# A minibinder for a Shouchella sensor histidine kinase

The binder covers an exposed strand edge and the neighbouring hydrophobic helix faces of a Shouchella sensor histidine kinase, whose sequence here may be a single domain. All structures and outcomes come from computer prediction, with nothing measured in a lab.

Target: MNEHRDQFLANMSEEFKNPLHGILNMSHSVLKRERHMLQERSIEELETVLSIGHRLTLRLNDLIDMMSLQEGSLRLQKKAVSIQPIVTGVLDMLQYSTEVKRIKMVNQIAKDFPPVIADESRLVQIVYNLLHNAVKYTDEGIISVRAFTEKRKCFYCDFRYRNWYGRGHP

Starting binder, 83 residues: MRFSILRLGEYVILIVIASAGEEELVEDVFDDLDEALEDPELSLEEVVESIAEKYAEEGEDEEEFRSNTLQAALLAGVVVEEE

Computed backbone of the complex, before any changes:
């Protein structure tokens, strides 16, 4: 089972991800290049395409990962990745939504912040989901991103994700 | 205020979300965070909880946030523990 299933999963990932990335890249490129010339409805439609495409990418990866976990064959393309440019790129993709909602977004990650070991495309997707959700649930305000090193000696203890709801206005 | 935290090995990405009227508190949050991280006896969770207690209401369930982020963290190659 393993060789045929692994090849099936790899082929399905490439066959769906490549055209999806093409659609997303072209939509993002149009927004980045011509936003000032586009009608507001066209901007909204392109941002909707980006949102749907990113959600579809997550669902596809979930399906492939569920199959890979059944075999114990989950593979990530880990390499040294710079976080600062990734966050900047994601903030650019969300710029229209933040202008409409009067949200200021600030990337406070140092330009020389050391690279991390991660799968770059998957890191982009998680950063996009986090910031997209932050914009979605914010009507007006500021979203600020910072990175730092945790120097606890117990690296094997855990990795966790948590959210805390903020207060409304003081 | 809301906070989203992503751990990547020994590195942490923190997203601070301040609504209108809370913008000046963001700098205070980062100052308090920097101070709390100097204490080697505090875990990351304890640091974030102390900041949330000071600047945010007790969190309500955010299953949509948690579910989407948990799957994305798994895909980014980070180790995720279930609660």
């Amino acid at each position: 089972m393993n060789e045929h299933r692994d090849q099936f999963l790899a082929n399905m990932s490439e066959e769906f991800k490549n055209p999806l990335h093409g659609i997303l890249n072209m939509s993002h490129s149009v927004l980045k290049r011509e936003r000032h010339m586009l009608q507001e409805r066209s901007i909204e439609e392109l941002e909707t395409v980006l949102s749907i495409g990113h959600r579809l990418t997550l669902r596809l990866n979930d399906l492939i990962d569920m199959m890979s976990l059944q075999e114990g064959s989950l593979r990530l393309q880990k390499k040294a990745v710079s976080i600062q440019p990734i966050v900047t790129g994601v903030l650019d993709m969300l710029q229209y939504s933040t202008e409409v909602k009067r949200i200021k977004m600030v990337n406070q990650i140092a330009k020389d912040f050391p690279p991390v070991i991660a799968d770059e495309s998957r890191l982009v997707q998680i950063v996009y989901n986090l910031l997209h959700n932050a914009v979605k649930y914010t009507d007006e305000g500021i979203i600020s991103v910072r990175a730092f090193t945790e120097k606890r000696k117990c690296f094997y203890c855990d990795f966790r994700y948590r959210n805390w709801y903020g207060r409304g206005h003081p | 205020m809301r906070f989203s935290i992503l751990r990547l090995g020994e590195y942490v990405i923190l997203i601070v979300i301040a609504s209108a009227g809370e913008e000046e508190l963001v700098e205070d949050v980062f100052d308090d965070l920097d101070e709390a991280l100097e204490d080697p006896e505090l875990s990351l969770e304890e640091v974030v909880e102390s900041i949330a207690e000071k600047y945010a209401e007790e969190g309500e369930d955010e299953e949509e946030f948690r579910s989407n982020t948990l799957q994305a963290a798994l895909l980014a190659g980070v180790v995720v523990e279930e609660e």

The binder's second strand pairs with target residues 140–150, while its first strand and third helix lie against the target helix carrying L123, I126 and L130. Mutations are always in the binder, and each variant is built on the current lead, initially the starting design.

## R2→I/L14→Q

R2 rests against target Y137 and Y165, while L14 pairs with the target's R146 backbone and touches F148. The variant scores far below the starting design. It has no reliable pose, so neither mutation can be singled out.

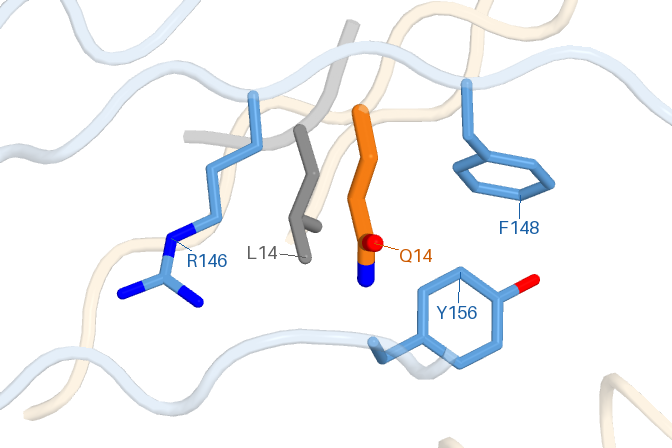
L14→Q near target R146, F148 and Y156, with the old side chain gray, the new one orange and target residues blue. The close-ups each come from a single predicted structure, whose polar contacts are dashed; some don't hold up in repeat predictions, and the text doesn't count them.

## E10→V/Y11→V/I15→P/A72→Q

E10 pairs with target E150, Y11 covers target F113 and V116, I15 meets target L130, L131 and V145, and A72 grazes the target helix. Predicted binding is far weaker, with no dependable pose. Proline, lacking a backbone NH, may disrupt the pairing strand.

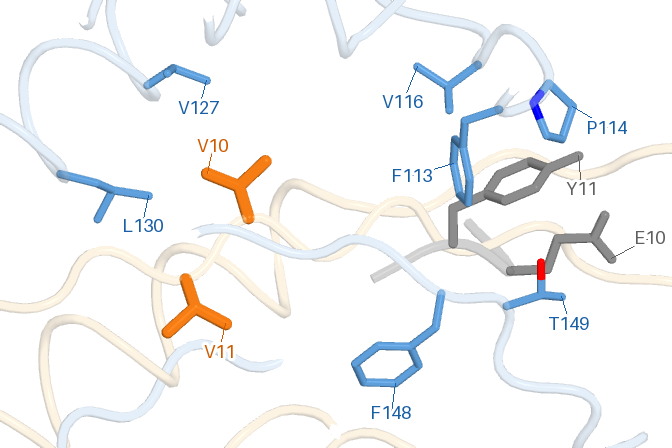
Y11→V and E10→V, laid onto the earlier pose, near target F113, V116 and T149.

## R7→L/E45→K/Q71→E/A72→Y

R7 forms a salt bridge with target E150; the other three only brush the target. This variant scores below the current lead. Y72 reaches target L58 and N129, but the binder shifts and the salt bridge disappears, which may outweigh that gain.

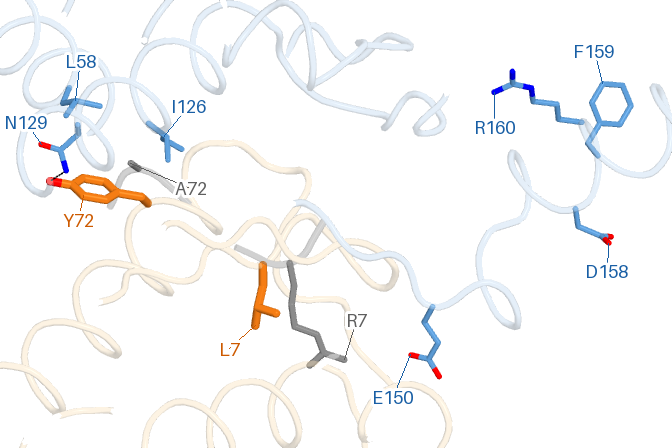
A72→Y and R7→L with target L58, N129 and E150.

## A20→M/G77→A

A20 makes a backbone hydrogen bond with target E140, and G77 skims target L76 and K78. The variant scores level with the current lead and is not kept. M20 loses the bond, perhaps offset by a new one from binder N68 to target N133.

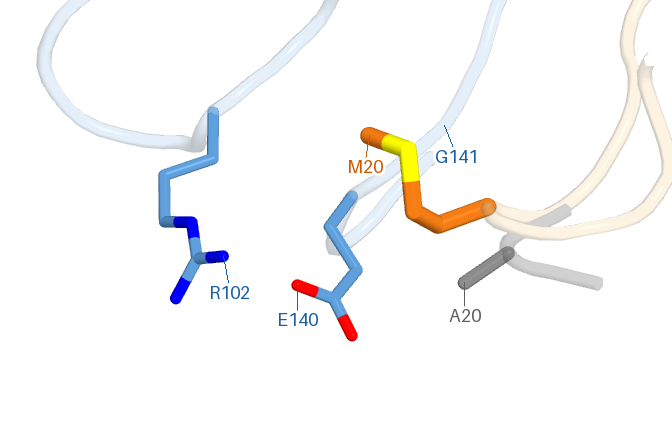
A20→M near target R102, E140 and G141, with the old binder laid onto the new pose.

## S4→A/Y11→A/E24→D

S4 hydrogen-bonds to target Y161, Y11 lies across target F113, P114, V116 and T149, and E24 has no lasting contact. Predicted to bind more tightly, this variant becomes the current lead. A11 retains only F113, while binder I17 gains target T138 and binder V79 gains R122. Smaller side chains may let the binder settle differently.

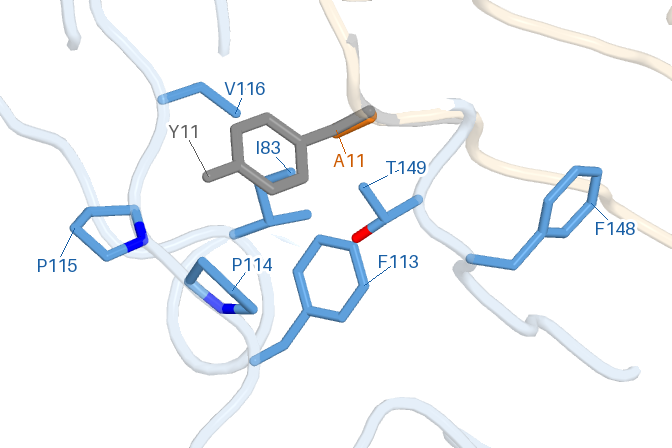
Y11→A beside target F113, P114, V116 and T149.

## R2→L/L8→M/L14→Q

R2 now hydrogen-bonds to the backbone of target Y137, L8 touches target L123, and L14 pairs with target R146. The result scores far below the current lead. L2 loses its bond and the pose moves, though M8 holds L123 and Q14 adds contacts. Both Q14 variants fare badly, but both also replace R2, leaving the cause open.

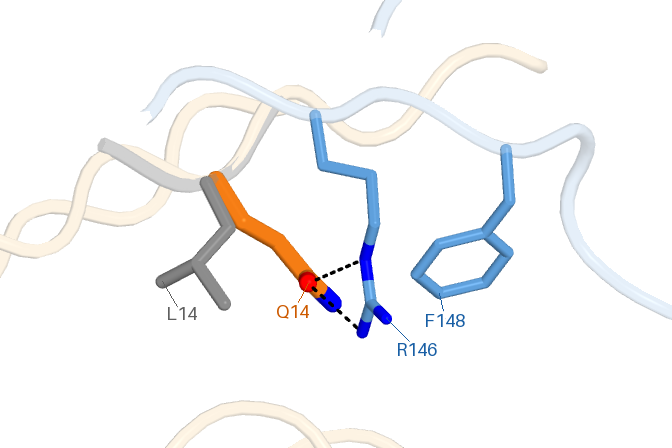
L14→Q beside target R146 and F148.

## E10→D/A18→V/L75→G

E10 and A18 pair with the backbone of target E150 and I142, respectively, and L75 leans on target I126. Binding is predicted to weaken. Both pairings survive, so G75 is the likelier cause: it gives up the hydrophobic contact, and glycine tends to destabilize helices.

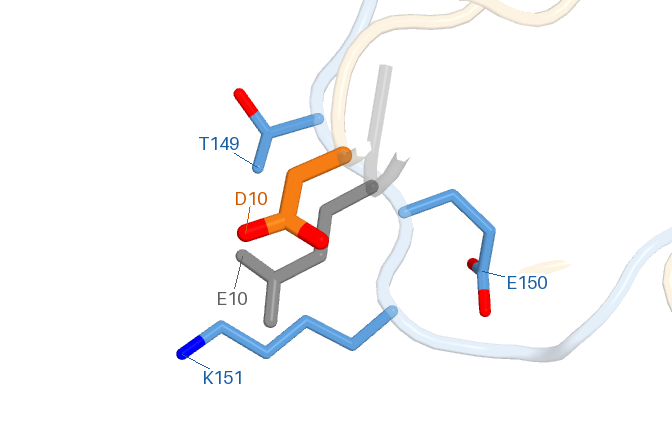
E10→D with target T149, E150 and K151.

## R2→H/E46→D

R2 bonds to the target's Y137 backbone, whereas E46 has no stable partner. Predicted binding hardly changes, and the current lead stays. H2 merely grazes target W164, suggesting that the arginine's bond is dispensable.

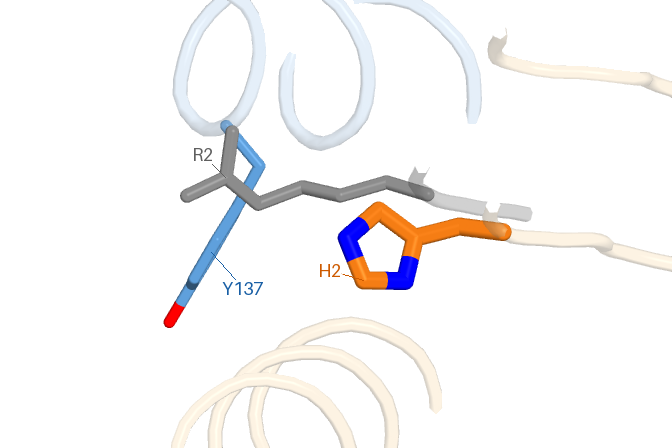
R2→H near target Y137.

## I13→E/L42→M

I13 sits against target I83, and L42 makes a backbone hydrogen bond to target R152. This pair is predicted to bind far more weakly. M42 loses its bond, and the strand pairing slips by one residue, leaving E13 near the like-charged target E150. A charge at this hydrophobic position plausibly drives the slip.

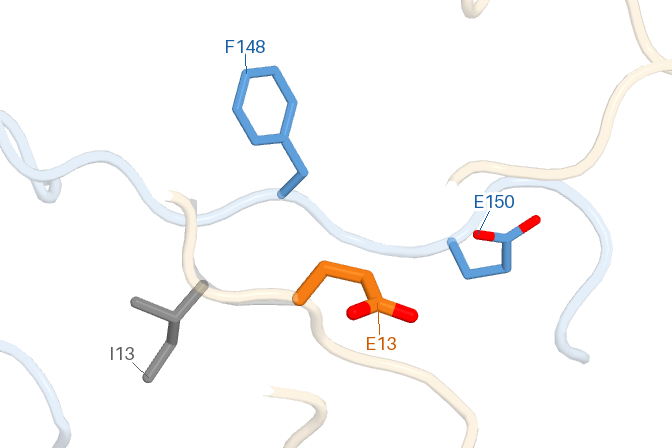
I13→E near target F148 and E150, with the old binder laid onto the new pose.

## E10→L/L42→I

E10 pairs with target E150 and touches K151; L42 bonds to target R152. The variant falls far below the current lead. I42 keeps its bond, but L10 moves onto target T149 and binder A11 takes over the E150 pairing. A hydrophobic residue in this loop may favor the slipped alignment.

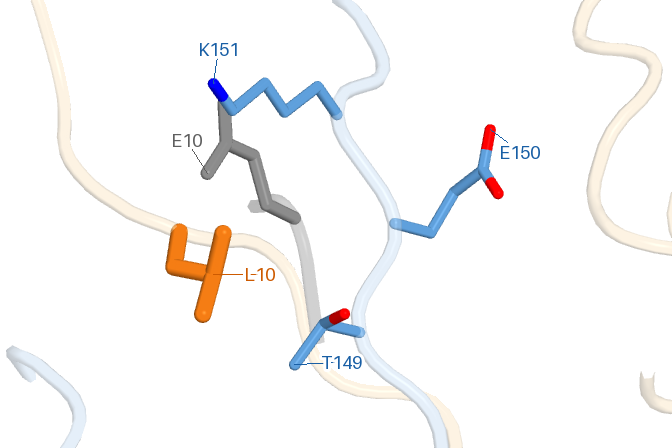
E10→L with target T149, E150 and K151.

## L8→F/I15→N/D61→Q

L8 touches target L123, I15 nestles among target L130, L131 and V145, and D61 brushes target Y137. Weaker binding is predicted. F8 adds target I126 and Q61 changes little, but N15 makes only glancing contacts, probably because a polar amide suits this hydrophobic patch poorly.

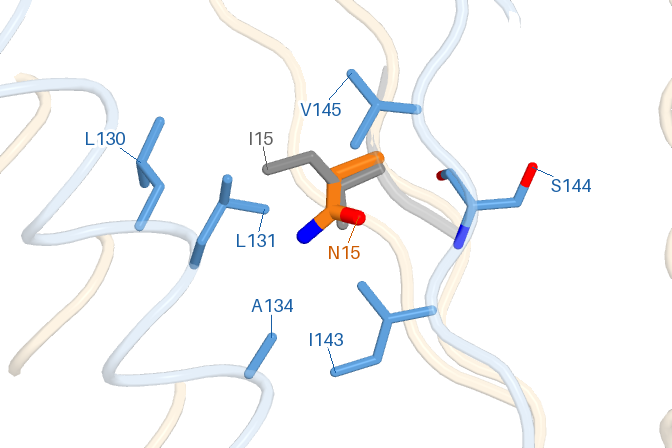
I15→N among target L130, L131 and V145.

## I13→L/L14→Y/I17→A/A72→L

On the target, I13 contacts I83, L14 pairs with R146, I17 touches A134, T138 and I143, and A72 meets L130. The combination scores above the current lead and replaces it. L13 moves to target V145, Y14 keeps the pairing, and A17 loses packing. L72 spans target I126, N129 and L130, a plausible source of the gain, though no mutation is isolated.

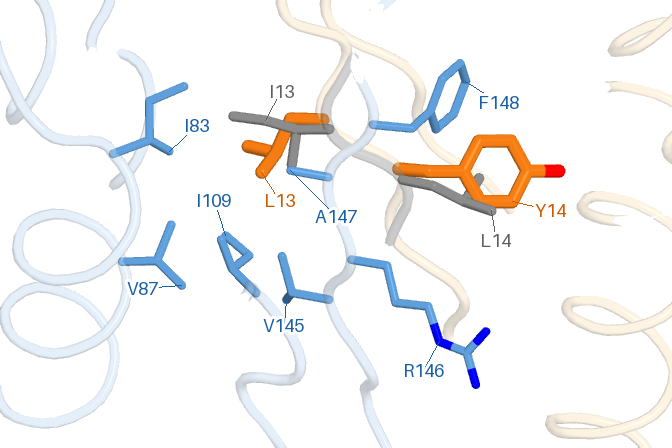
I13→L and L14→Y near target I83, V145, R146 and F148.

## R7→Y/L13→I/L44→F

R7 bonds to the target's R152 backbone, L13 contacts target V145, and L44 rests on target F148. These mutations score below the current lead. Both aromatics reach target E150 and C154, and I13 returns to target I83. However, binder positions 12 and 44 stop packing against target F148, which may be the cost.

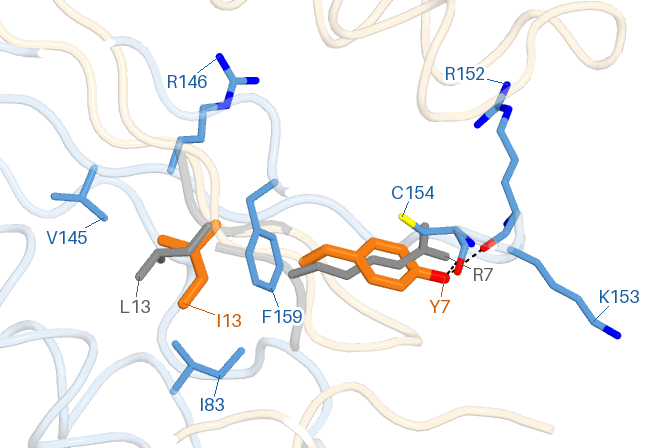
R7→Y and L13→I with target I83, V145, R152 and C154.

## F3→M/L8→M/E27→D

F3 grazes target W164, L8 contacts target I83 and L123, and E27 forms a salt bridge with target R146. The variant is predicted to bind more weakly. M3 gains packing and M8 keeps its partners, but the shorter D27 loses the bridge. That loss, along with the bridge from binder E64 to target K136, may explain the drop.

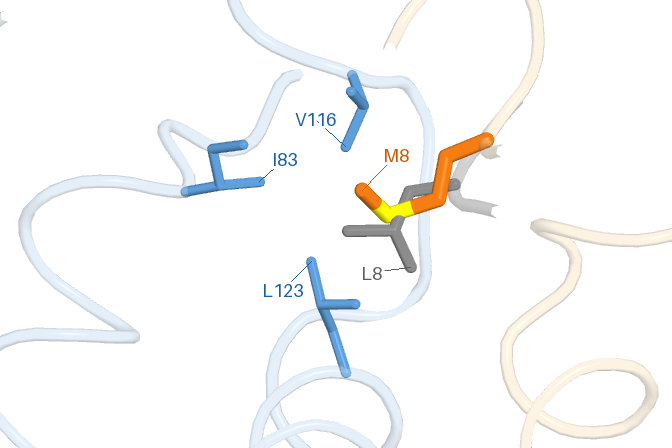
L8→M near target I83, V116 and L123.

## F30→D/E63→N

F30 lies against target S144 and R146, while E63 makes no persistent contact. This variant scores above the current lead and is kept. D30 forms a salt bridge with R146 as binder E27 gives up its own. N63 stays clear of the target, so the likely explanation is a better-placed negative charge.

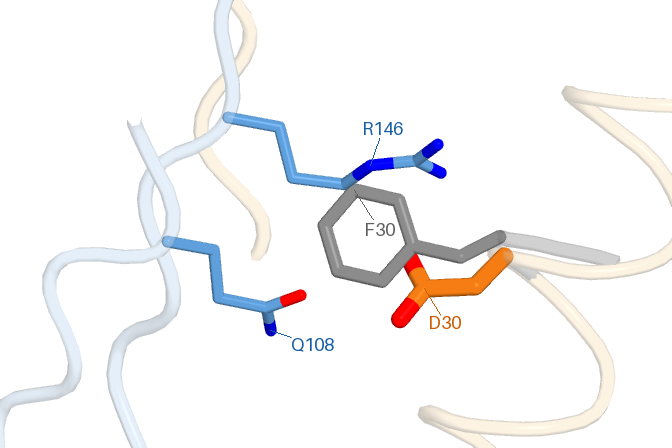
F30→D near target Q108 and R146, with the old binder laid onto the new pose.

## The final design

The best design carries S4→A/Y11→A/I13→L/L14→Y/I17→A/E24→D/F30→D/E63→N/A72→L. It scores far above the start, with a confidently predicted interface.

Final binder: MRFAILRLGEAVLYIVAASAGEEDLVEDVDDDLDEALEDPELSLEEVVESIAEKYAEEGEDENEFRSNTLQLALLAGVVVEEE

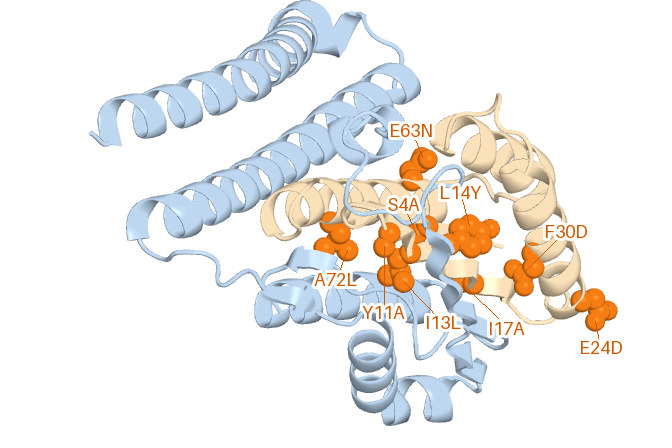
The final complex, with the target pale blue, the binder pale orange and side chains that differ from the start as orange spheres.

## What this target wants

The predictions favor a strand whose positions 10, 12, 14, 16, 18 and 20 pair with target residues 150 through 140. Hydrophobic side chains at binder positions 8, 13, 15, 72 and 75 cover target I83, L123, I126, L130 and V145, while L37 and L44 cover target F148. Alanine suffices at 11 and 17.

Acidic binder residues suit the polar rim: D30 and D34 meet target R146, and E64 meets target R55 and K136.

Although mutations always come in groups, the predictions argue against polar residues at 13 or 15, proline in the pairing strand, a hydrophobic residue at 10, glutamine at 14 and glycine at 75.